# Designing a Binder for Host Attachment Protein, Step by Step

The target is a host attachment protein from an Alphaproteobacteria bacterium, and the binder is a 73-residue minibinder.

Target sequence: MKKKITWIVVADGAHASIFQNDGPGKGITPTRYTQLTGDTRRSSEIASDGPGKTHSRGGHVQSAMEPSSDPHEQAAQDFIAHIADLLSNAHKAQEFERLILVAPPQALGDLRAALPADVSDLVSGELHKDLTHATIPDITEHLGDVLAV
Starting binder sequence: SEKVRELEFLVEDFIIGNQVYINQAIELTEKIKESGGKDKKLIKKLALNLQMFRAFVEKILKKIIDQIKKIMQ

A model of the two together, with the target as the first chain:
């Protein structure tokens, strides 16, 4: 049977894991891209706006600029953009042929926006859930609706 | 070489996958302790996690051994 390699991206704004399905009825297995986290030490660097930072007090720059994101939201978008880059590079390396995205609505939207069109076209299913803390059995159970196992 | 790179990826998959299954087994065990062993759904989930872990290890080790044979040819 010709198998089709599917990657399953389970993410939120701070955590991500990529699993692989090798074909119908094969379940999922972890890849080397599991337990990815946003860099929490970058939160202290982001905190140029953090512990009562002078930029917030000193200029109302926040008010003059569109306050499109707080530092935590920007960090989540940066993390998601990194995941999108990872997927783009893996696709160029022919590591997967199909993509399932599992993420809460905001992270899913950010990921869709960051994916190049050729990768986005490989998305065959989405689950709007944060399963980053779920066990592999739980993730497998949820996937029954979007992956022909 | 490409054969060695493939072996490196398989070993990374093995190491990382082991960590995931072990961490999840630990988390499930802690939850079972918190429930006083009365939540049978958690116990069944731990059993399934361990069954999947065993299957993963068997599959990935076979791939690693086969890749080593290819390199040694």
């Amino acid at each position: 049977m010709k198998k089709k390699i599917t990657w399953i991206v389970v993410a939120d704004g701070a955590h991500a894991s990529i699993f692989q399905n090798d074909g119908p009825g094969k379940g999922i297995t972890p890849t080397r891209y599991t337990q990815l986290t946003g860099d929490t030490r970058r939160s202290s660097e982001i905190a140029s706006d953090g512990p009562g930072k002078t930029h917030s007090r000193g200029g109302h720059v926040q008010s003059a600029m569109e306050p499109s994101s707080d530092p935590h939201e920007q960090a989540a978008q940066d993390f998601i953009a990194h995941i999108a880059d990872l997927l783009s590079n893996a696709h160029k390396a022919q590591e997967f042929e199909r993509l399932i995205l599992v993420a809460p609505p905001q992270a899913l939207g950010d990921l869709r926006a960051a994916l190049p069109a050729d990768v986005s076209d490989l998305v065959s299913g989405e689950l709007h859930k944060d399963l980053t803390h779920a066990t592999i059995p739980d993730i497998t159970e949820h996937l029954g609706d979007v992956l022909a196992v | 070489s490409e054969k060695v790179r493939e072996l490196e990826f398989l070993v990374e998959d093995f190491i990382i996958g082991n960590q995931v299954y072990i961490n999840q087994a630990i988390e499930l065990t802690e939850k079972i302790k918190e429930s006083g062993g009365k939540d049978k759904k958690l116990i069944k989930k731990l059993a399934l996690n361990l069954q999947m872990f065993r299957a993963f290890v068997e599959k990935i080790l076979k791939k690693i051994i086969d890749q080593i044979k290819k390199i040694m040819q």

All structures here are computed models, and every change in binding is a model's prediction, not something seen in an experiment.

## Step 1: Positions 9 and 56

This step makes two substitutions: aspartate in place of Phe9 on helix 1, and asparagine in place of Phe56 on helix 2. In the starting design, Phe9 lies against the target's Arg32, while Phe56 covers the target's Thr29 and Pro30. Both changes replace a broad aromatic ring with a small, polar side chain.

The variant ranks worse than the starting design, which stays the current lead. The model does not place either new side chain reliably, so there are no contacts to explain the drop. Nor can the two substitutions be told apart here.

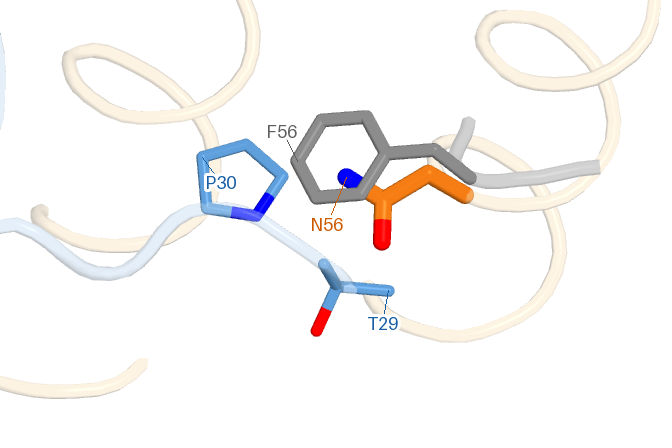
Asparagine in place of Phe56, near the target's Thr29 and Pro30; the old side chain is gray, the new one orange and the target's residues blue. Each close-up shows one of several predicted models, with close polar atoms joined by dashes; the text counts only contacts that most of the models share.

## Step 2: Positions 45, 49 and 56

Three substitutions fall on helix 2: arginine in place of Lys45, glutamate in place of Asn49, and leucine in place of Phe56. Lys45 touches the target's Pro137 and Asp138 and forms a salt bridge with Asp138. Asn49 sits against Pro137, and Phe56 covers Thr29 and Pro30.

Predicted affinity falls by a large margin, and the lead is unchanged. Again the new side chains have no reliable placement. One possible reason is that Glu49 sets a charge where its predecessor rested on a nonpolar proline. Arg45 at least keeps the positive charge, but the three effects remain entangled.

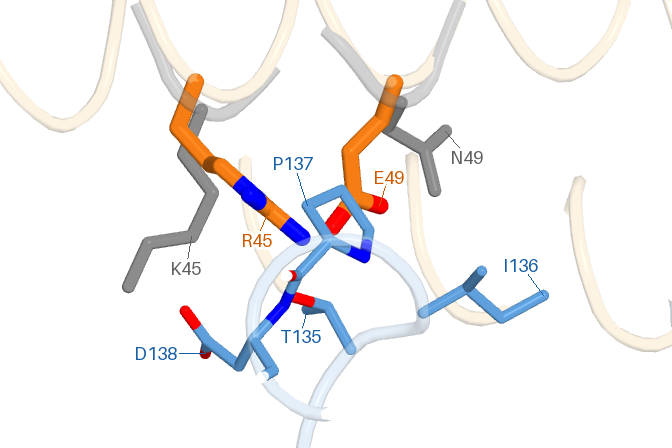
Arginine in place of Lys45 and glutamate in place of Asn49, laid onto the earlier design's pose, with the target's Thr135, Ile136, Pro137 and Asp138.

## Step 3: Positions 23 and 49

Here lysine goes in place of Asn23 on helix 1, and leucine in place of Asn49 on helix 2. Asn23 makes only marginal contact with the target's Gln35. Asn49 rests on Pro137, a polar side chain against a nonpolar surface.

This variant is predicted to bind far better and becomes the current lead, so Lys23 and Leu49 are carried forward. Lys23 still only grazes Gln35, and Leu49 still rests on Pro137. Elsewhere, the binder's Glu12 gains a salt bridge with the target's Arg32. A likely contributor is that nonpolar leucine suits proline better than asparagine does, though the step does not isolate it.

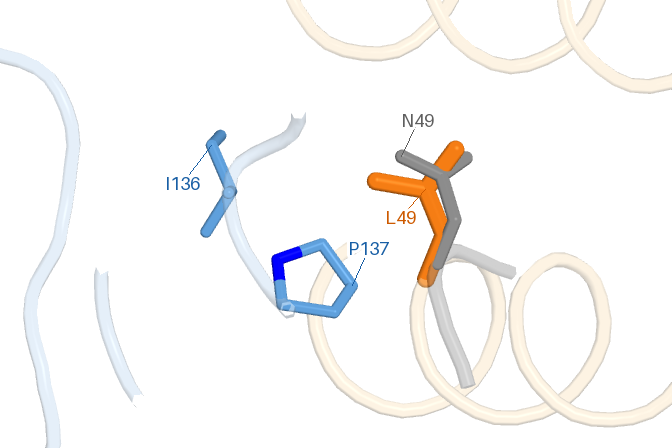
Leucine in place of Asn49, beside the target's Ile136 and Pro137.

## Step 4: Positions 12 and 56

Glutamine goes in place of Glu12 on helix 1, and tyrosine in place of Phe56 on helix 2. In the current lead, Glu12 touches Arg32 and forms a salt bridge with it, while Phe56 covers Thr29 and Pro30.

The prediction hardly moves, and the lead stays as it was. Gln12 has no lasting contact with the target, as might be expected once the charge that attracted Arg32 is gone. Tyr56 keeps both of its predecessor's contacts. Around them, Val20 gains Pro30, while Phe9 loses Arg32 and Asp13 loses Thr31. The model seems able to give up the Glu12 salt bridge at little net cost, at least alongside Tyr56.

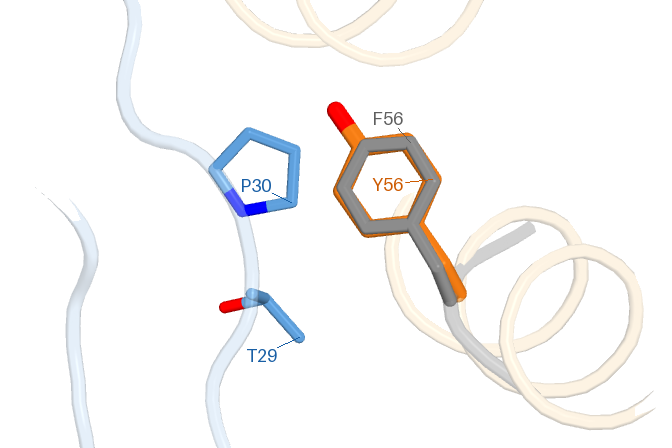
Tyrosine in place of Phe56, over the target's Thr29 and Pro30.

## Step 5: Positions 9 and 58

This step puts glutamate in place of Phe9 and lysine in place of Glu58. Phe9 lies against Arg32; Glu58, on helix 2, has no steady contact with the target.

The variant ranks about level with the lead, which is kept. Glu9 still touches Arg32 and now forms a salt bridge with it, but it also comes close to the target's Glu95, which carries the same negative charge. Meanwhile Glu12 loses its own salt bridge with Arg32. A plausible reading is that one charge pair replaces another, leaving little net gain. Lys58 remains free of the target.

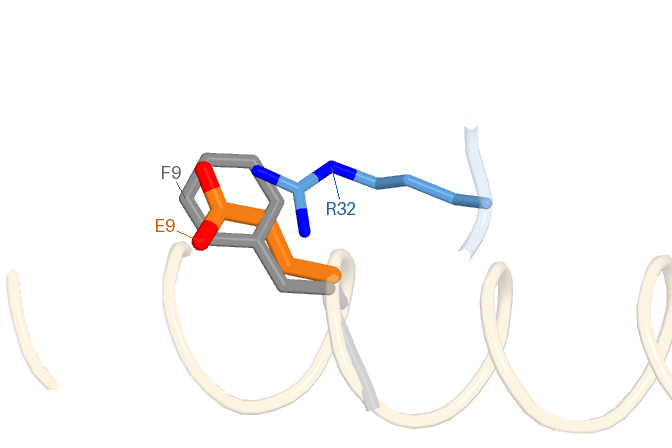
Glutamate in place of Phe9, facing the target's Arg32.

## Step 6: Positions 52 and 63

Alanine goes in place of Met52 and glutamine in place of Lys63, both on helix 2. Met52 is a long, nonpolar side chain resting on the target's Pro137 and Thr140. Lys63 only grazes Asp22.

This variant is predicted to bind worse, so the lead does not change. Ala52 no longer reaches the target steadily, and neither does Gln63; Val20 also loses Gln35. The likelier cause is at position 52, where alanine is probably too short to replace methionine's nonpolar contact. Even so, a small part for Lys63 cannot be excluded.

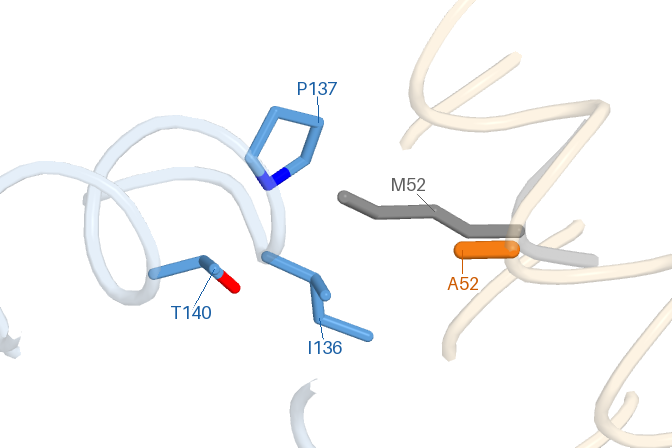
Alanine in place of Met52, near the target's Ile136, Pro137 and Thr140.

## Step 7: Positions 13, 20 and 24

Three substitutions fall on helix 1: tryptophan in place of Asp13, leucine in place of Val20, and tyrosine in place of Gln24. Asp13 touches Thr31, hydrogen-bonds to the backbone of Arg32 and forms a salt bridge with that same arginine. Val20 rests on Thr34 and Gln35. Gln24 touches Thr135 and hydrogen-bonds to the backbone of Ile136.

Predicted affinity drops sharply, and the lead stands. Yet the new side chains have plenty of contacts. Trp13 hydrogen-bonds to the backbone of Pro30 and touches Thr31 and Arg32. Leu20 reaches the target's Phe19, Pro30, Thr34 and Gln35. Tyr24 hydrogen-bonds to the backbone of Ala134 and touches Ala134, Thr135 and Ile136. Met52 gains Ile136, while Glu12 no longer rests on Arg32 and Phe56 loses Thr29. Contacts alone do not explain the result; crowding by three larger side chains is one possibility.

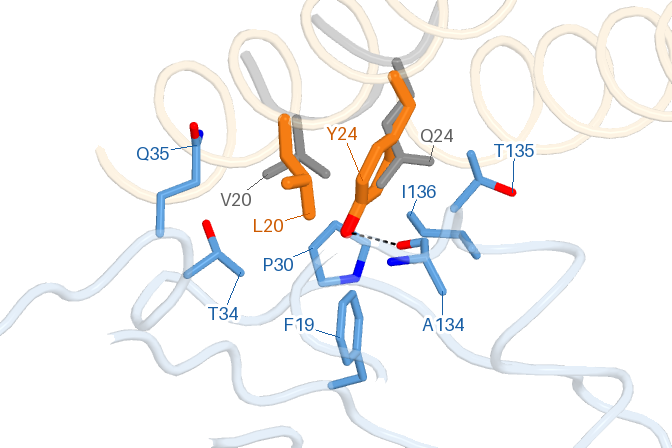
Leucine in place of Val20 and tyrosine in place of Gln24, with the target's Phe19, Pro30, Thr34, Gln35, Ala134, Thr135 and Ile136.

## Step 8: Positions 13 and 56

Arginine goes in place of Asp13 and asparagine in place of Phe56. Asp13 has the same contacts with Thr31 and Arg32 as before, including the salt bridge, so this substitution reverses the charge facing the target's arginine. Phe56 covers Thr29 and Pro30.

The ranking is essentially unchanged, and so is the lead. Arg13 hydrogen-bonds to Thr29 and to the backbone of Pro30, and touches Thr31. Asn56 keeps Thr29 but not Pro30. Phe9 loses Arg32, and Glu12 loses its salt bridge there. The new hydrogen bonds may offset the lost charge pairs, but the contacts cannot settle this.

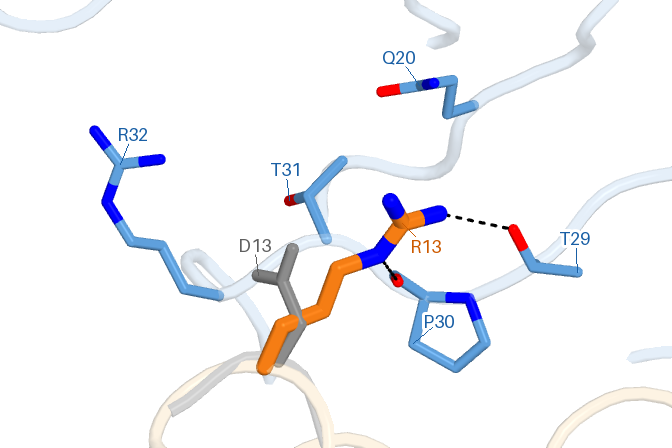
Arginine in place of Asp13, with the target's Gln20, Thr29, Pro30, Thr31 and Arg32.

## Step 9: Positions 13 and 59

Tyrosine replaces a charged residue twice: in place of Asp13 on helix 1 and in place of Lys59 on helix 2. Asp13 is bound to Arg32 as described above, and Lys59 forms a salt bridge with the target's Asp22.

The variant ranks far worse, leaving the lead in place. Tyr13 hydrogen-bonds to the backbone of Pro30 and touches Thr31 and Arg32, but Tyr59 finds no steady contact. Glu12 loses both its contact and its salt bridge with Arg32, Phe56 loses Thr29, and Met52 gains Ile136. Uncharged tyrosine cannot restore either lost salt bridge, which probably contributes. Since Arg13 also gives up the pairing with Arg32 without a clear penalty, the loss at Lys59 or the aromatic ring at position 13 may matter more.

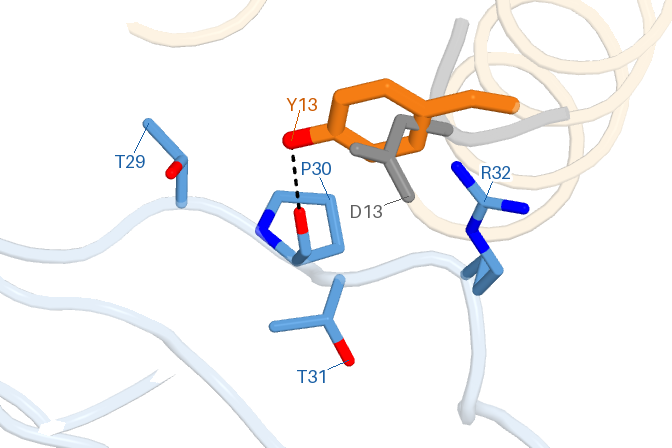
Tyrosine in place of Asp13, with the target's Thr29, Pro30, Thr31 and Arg32.

## Step 10: Positions 20, 47 and 56

This step puts proline in place of Val20 on helix 1, with asparagine in place of Ala47 and tyrosine in place of Phe56 on helix 2. Val20 rests on Thr34 and Gln35, Ala47 has no steady contact, and Phe56 covers Thr29 and Pro30. Proline is usually a risky choice within a helix because its backbone cannot make the normal helical hydrogen bond.

The variant is predicted to bind better and becomes the current lead. Pro20, Asn47 and Tyr56 now join Lys23 and Leu49. Pro20 keeps Thr34 and Gln35 and adds Pro30; Tyr56 keeps its contacts, and Asn47 still has none. Asp13 now rests on Arg32 but loses Thr31 and its hydrogen bond to the backbone of Arg32, and Glu12 no longer rests on Arg32. The added nonpolar contact between prolines may help, but this step alone cannot assign the credit.

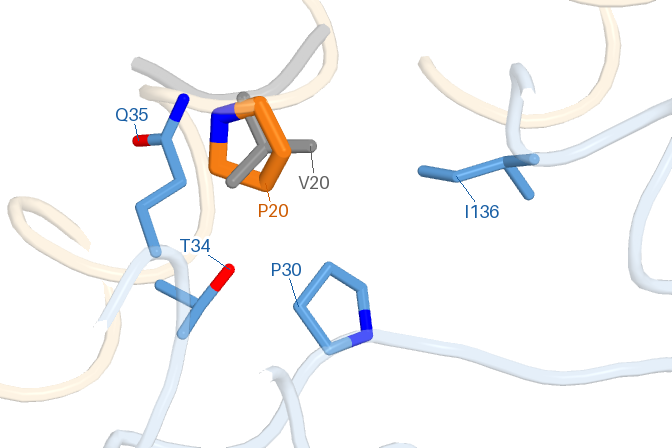
Proline in place of Val20, with the target's Pro30, Thr34, Gln35 and Ile136.

## Step 11: Positions 20, 54 and 58

Valine goes back in place of Pro20, with lysine in place of both Arg54 and Glu58 on helix 2. Pro20 touches Pro30, Thr34 and Gln35. Neither Arg54 nor Glu58 steadily contacts the target.

Predicted affinity falls, and the lead is kept. Val20 retains Pro30 and Thr34 but loses Gln35, and Lys45 loses Thr135. Both new lysines stay clear of the target. The change at position 20 is therefore the likelier cause, with valine apparently covering this patch less fully.

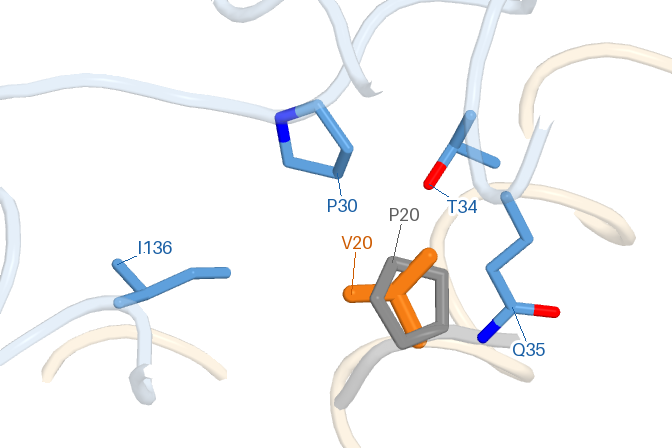
Valine in place of Pro20, with the target's Pro30, Thr34, Gln35 and Ile136.

## Step 12: Positions 19, 20 and 24

On helix 1, threonine goes in place of Gln19, tyrosine in place of Pro20, and serine in place of Gln24. Gln19 barely meets the target's Gln35, and Pro20 touches Pro30, Thr34 and Gln35. Gln24 touches Thr135 and hydrogen-bonds to the backbone of Ile136.

The variant ranks far worse, and the lead holds. Tyr20 spreads over the target's Phe19, Pro30, Thr34, Gln35 and Ile136, and Lys23 gains a hydrogen bond to Gln35. But Thr19 and Ser24 have no steady contacts, Lys45 loses Thr135, and Met52 loses Thr140. Serine is probably too short to do Gln24's work, though Tyr20 may also be at fault.

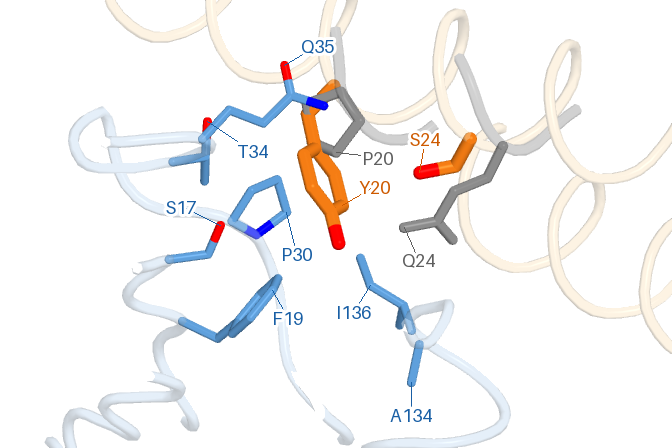
Tyrosine in place of Pro20 and serine in place of Gln24, with the target's Ser17, Phe19, Pro30, Thr34, Gln35, Ala134 and Ile136.

## Step 13: Positions 24 and 56

Leucine goes in place of Gln24 and glutamine in place of Tyr56. The first is close in size to the residue it replaces but cannot hydrogen-bond through its side chain. Gln24 contacts Thr135 and the backbone of Ile136, while Tyr56 covers Thr29 and Pro30.

The model predicts much weaker binding, so the lead remains. Neither new side chain is placed reliably. Losing Gln24's hydrogen bond is a reasonable suspect, but the simultaneous loss of the aromatic ring at position 56 prevents a firm assignment.

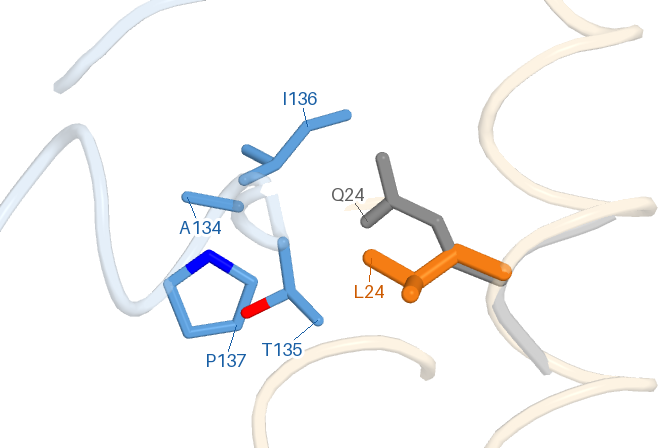
Leucine in place of Gln24, laid onto the earlier design's pose, with the target's Ala134, Thr135, Ile136 and Pro137.

## Step 14: Positions 9 and 19

Two glutamates enter helix 1, in place of Phe9 and of Gln19. Phe9 lies against Arg32, and Gln19 has only a marginal contact with Gln35.

The variant and the lead rank about equally, so the lead is retained. Glu9 has no steady contact this time, and Glu19 still only skims Gln35. The contact between Phe9 and Arg32 therefore seems to add little to the prediction, unless Glu19 is masking a loss.

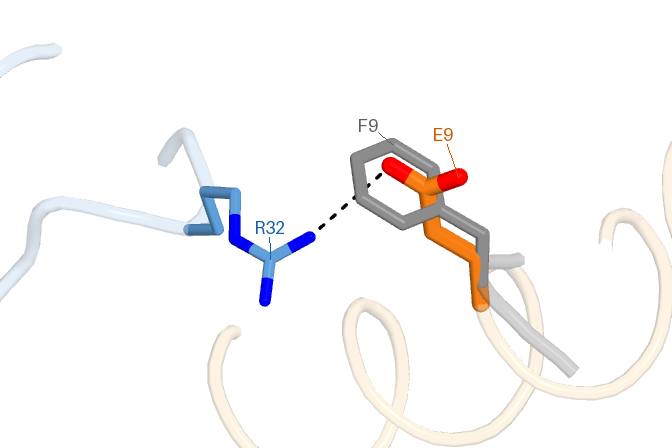
Glutamate in place of Phe9, near the target's Arg32.

## Step 15: Positions 20 and 58

Valine again goes in place of Pro20, this time with only lysine in place of Glu58. Pro20 touches Pro30, Thr34 and Gln35; Glu58 does not steadily touch the target.

This pair ranks worse, and the lead does not move. Val20 keeps Pro30 and Thr34 but not Gln35. Leu28 gains Thr135, and Lys58 has no steady contact. With so little else altered at the interface, the loss of proline's fuller contact is the likeliest reason.

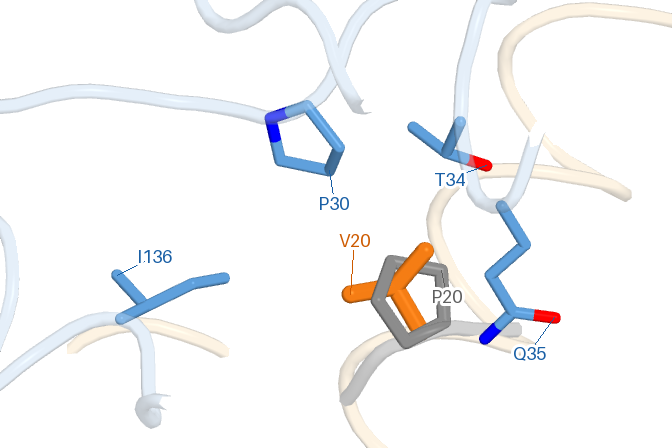
Valine in place of Pro20, beside the target's Pro30, Thr34, Gln35 and Ile136.

## Step 16: Positions 19, 20 and 52

Glutamate goes in place of Gln19, valine in place of Pro20, and phenylalanine in place of Met52. Gln19 skims Gln35, Pro20 touches Pro30, Thr34 and Gln35, and Met52 rests on Pro137 and Thr140.

Predicted affinity declines, and the lead stays. Glu19 is still marginal, and Val20 again lacks Gln35. Phe52 keeps Met52's contacts and adds Ile136, but Lys45 no longer rests on Thr135, Pro137 or Asp138. The bulkier ring may crowd out that lysine, although Val20 could account for the drop by itself.

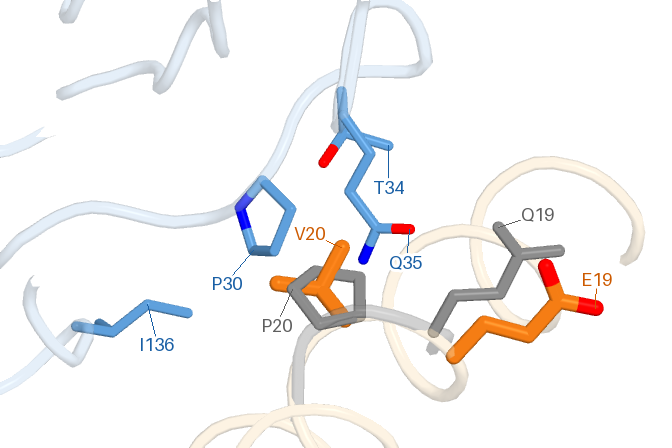
Valine in place of Pro20 and glutamate in place of Gln19, with the target's Pro30, Thr34, Gln35 and Ile136.

## Step 17: Positions 9, 20 and 48

Glutamate goes in place of Phe9, phenylalanine in place of Pro20, and lysine in place of Leu48. Phe9 lies against Arg32, Pro20 touches Pro30, Thr34 and Gln35, and Leu48 rests on Pro137 from helix 2.

The variant is predicted to bind worse than the lead, which is unchanged. Glu9 has no steady contact, while Phe20 touches the target's Phe19, Pro30, Thr34, Gln35 and Ile136. Lys48 still touches Pro137. Lys23 gains a hydrogen bond to Gln35, Gln24 gains one to the backbone of Ala134, and Leu28 gains Thr135. These added contacts do not explain the decline. A charged lysine on nonpolar Pro137 may be one cost, and the large ring at position 20 another.

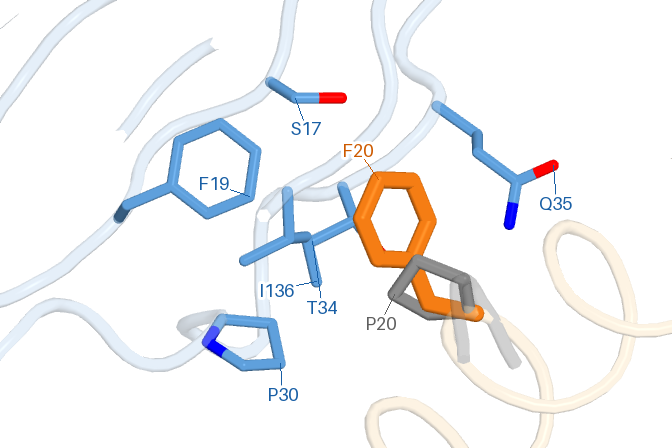
Phenylalanine in place of Pro20, with the target's Ser17, Phe19, Pro30, Thr34, Gln35 and Ile136.

## Step 18: Positions 20, 23 and 56

Three positions return to their starting residues: valine in place of Pro20, asparagine in place of Lys23, and phenylalanine in place of Tyr56. Pro20 touches Pro30, Thr34 and Gln35, Lys23 skims Gln35, and Tyr56 covers Thr29 and Pro30.

The variant ranks worse, and the lead is kept. Val20 loses Gln35, Asn23 remains marginal, and Phe56 matches Tyr56's contacts. Glu12 touches Arg32, Asp13 exchanges its contact with Arg32's side chain for a hydrogen bond to its backbone, Leu28 gains Thr135, and Lys45 loses Thr135. Valine's smaller reach is again the simplest explanation, though not an isolated one.

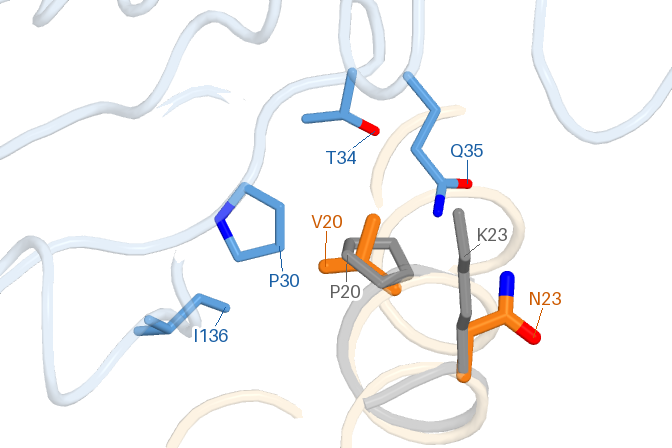
Valine in place of Pro20 and asparagine in place of Lys23, with the target's Pro30, Thr34, Gln35 and Ile136.

## The final design

The best design overall is the lead from step 10. It differs from the start by Pro20, Lys23, Asn47, Leu49 and Tyr56, and is predicted to bind far better.

Final binder sequence: SEKVRELEFLVEDFIIGNQPYIKQAIELTEKIKESGGKDKKLIKKLNLLLQMFRAYVEKILKKIIDQIKKIMQ

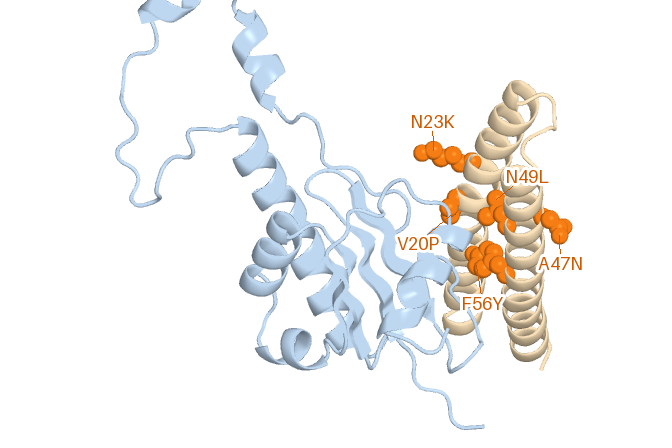
The whole final complex, with the target in pale blue, the binder in pale orange, and the side chains that differ from the start shown as orange spheres.

## What this target wants from a binder

The predictions favor a nonpolar patch on helix 2 facing the target's Pro137. Leu48, Leu49 and Met52 supply it. Leucine at 49 accompanies the largest gain, while glutamate there appears in a sharp drop. Position 52 seems to need length, since alanine loses the contact; phenylalanine keeps it but comes with a poorer ranking in a mixed step.

At position 20, facing Pro30, Thr34 and Gln35, compact proline is favored. Valine ranks worse in all four returns, and the larger leucine, tyrosine and phenylalanine also appear only in weaker variants, despite touching more of the target. More contact is not always better.

Gln24 is best left alone: tyrosine, serine and leucine all accompany large drops, though never as the only change. It pairs a contact on Thr135 with a hydrogen bond to the backbone of Ile136.

Charges suit the edges of the site. Lys45 faces Asp138, Lys59 faces Asp22, and Asp13 faces Arg32. Tryptophan and tyrosine at position 13 look unfavorable, while arginine is tolerated in the one combination tried. Phe9 can become glutamate with little predicted change.

At position 56, an aromatic ring over Thr29 and Pro30 is the safer choice, and tyrosine and phenylalanine look similar. Leucine and glutamine appear only in much weaker variants, but asparagine is tolerated once, so the need for a ring is a tendency, not a rule.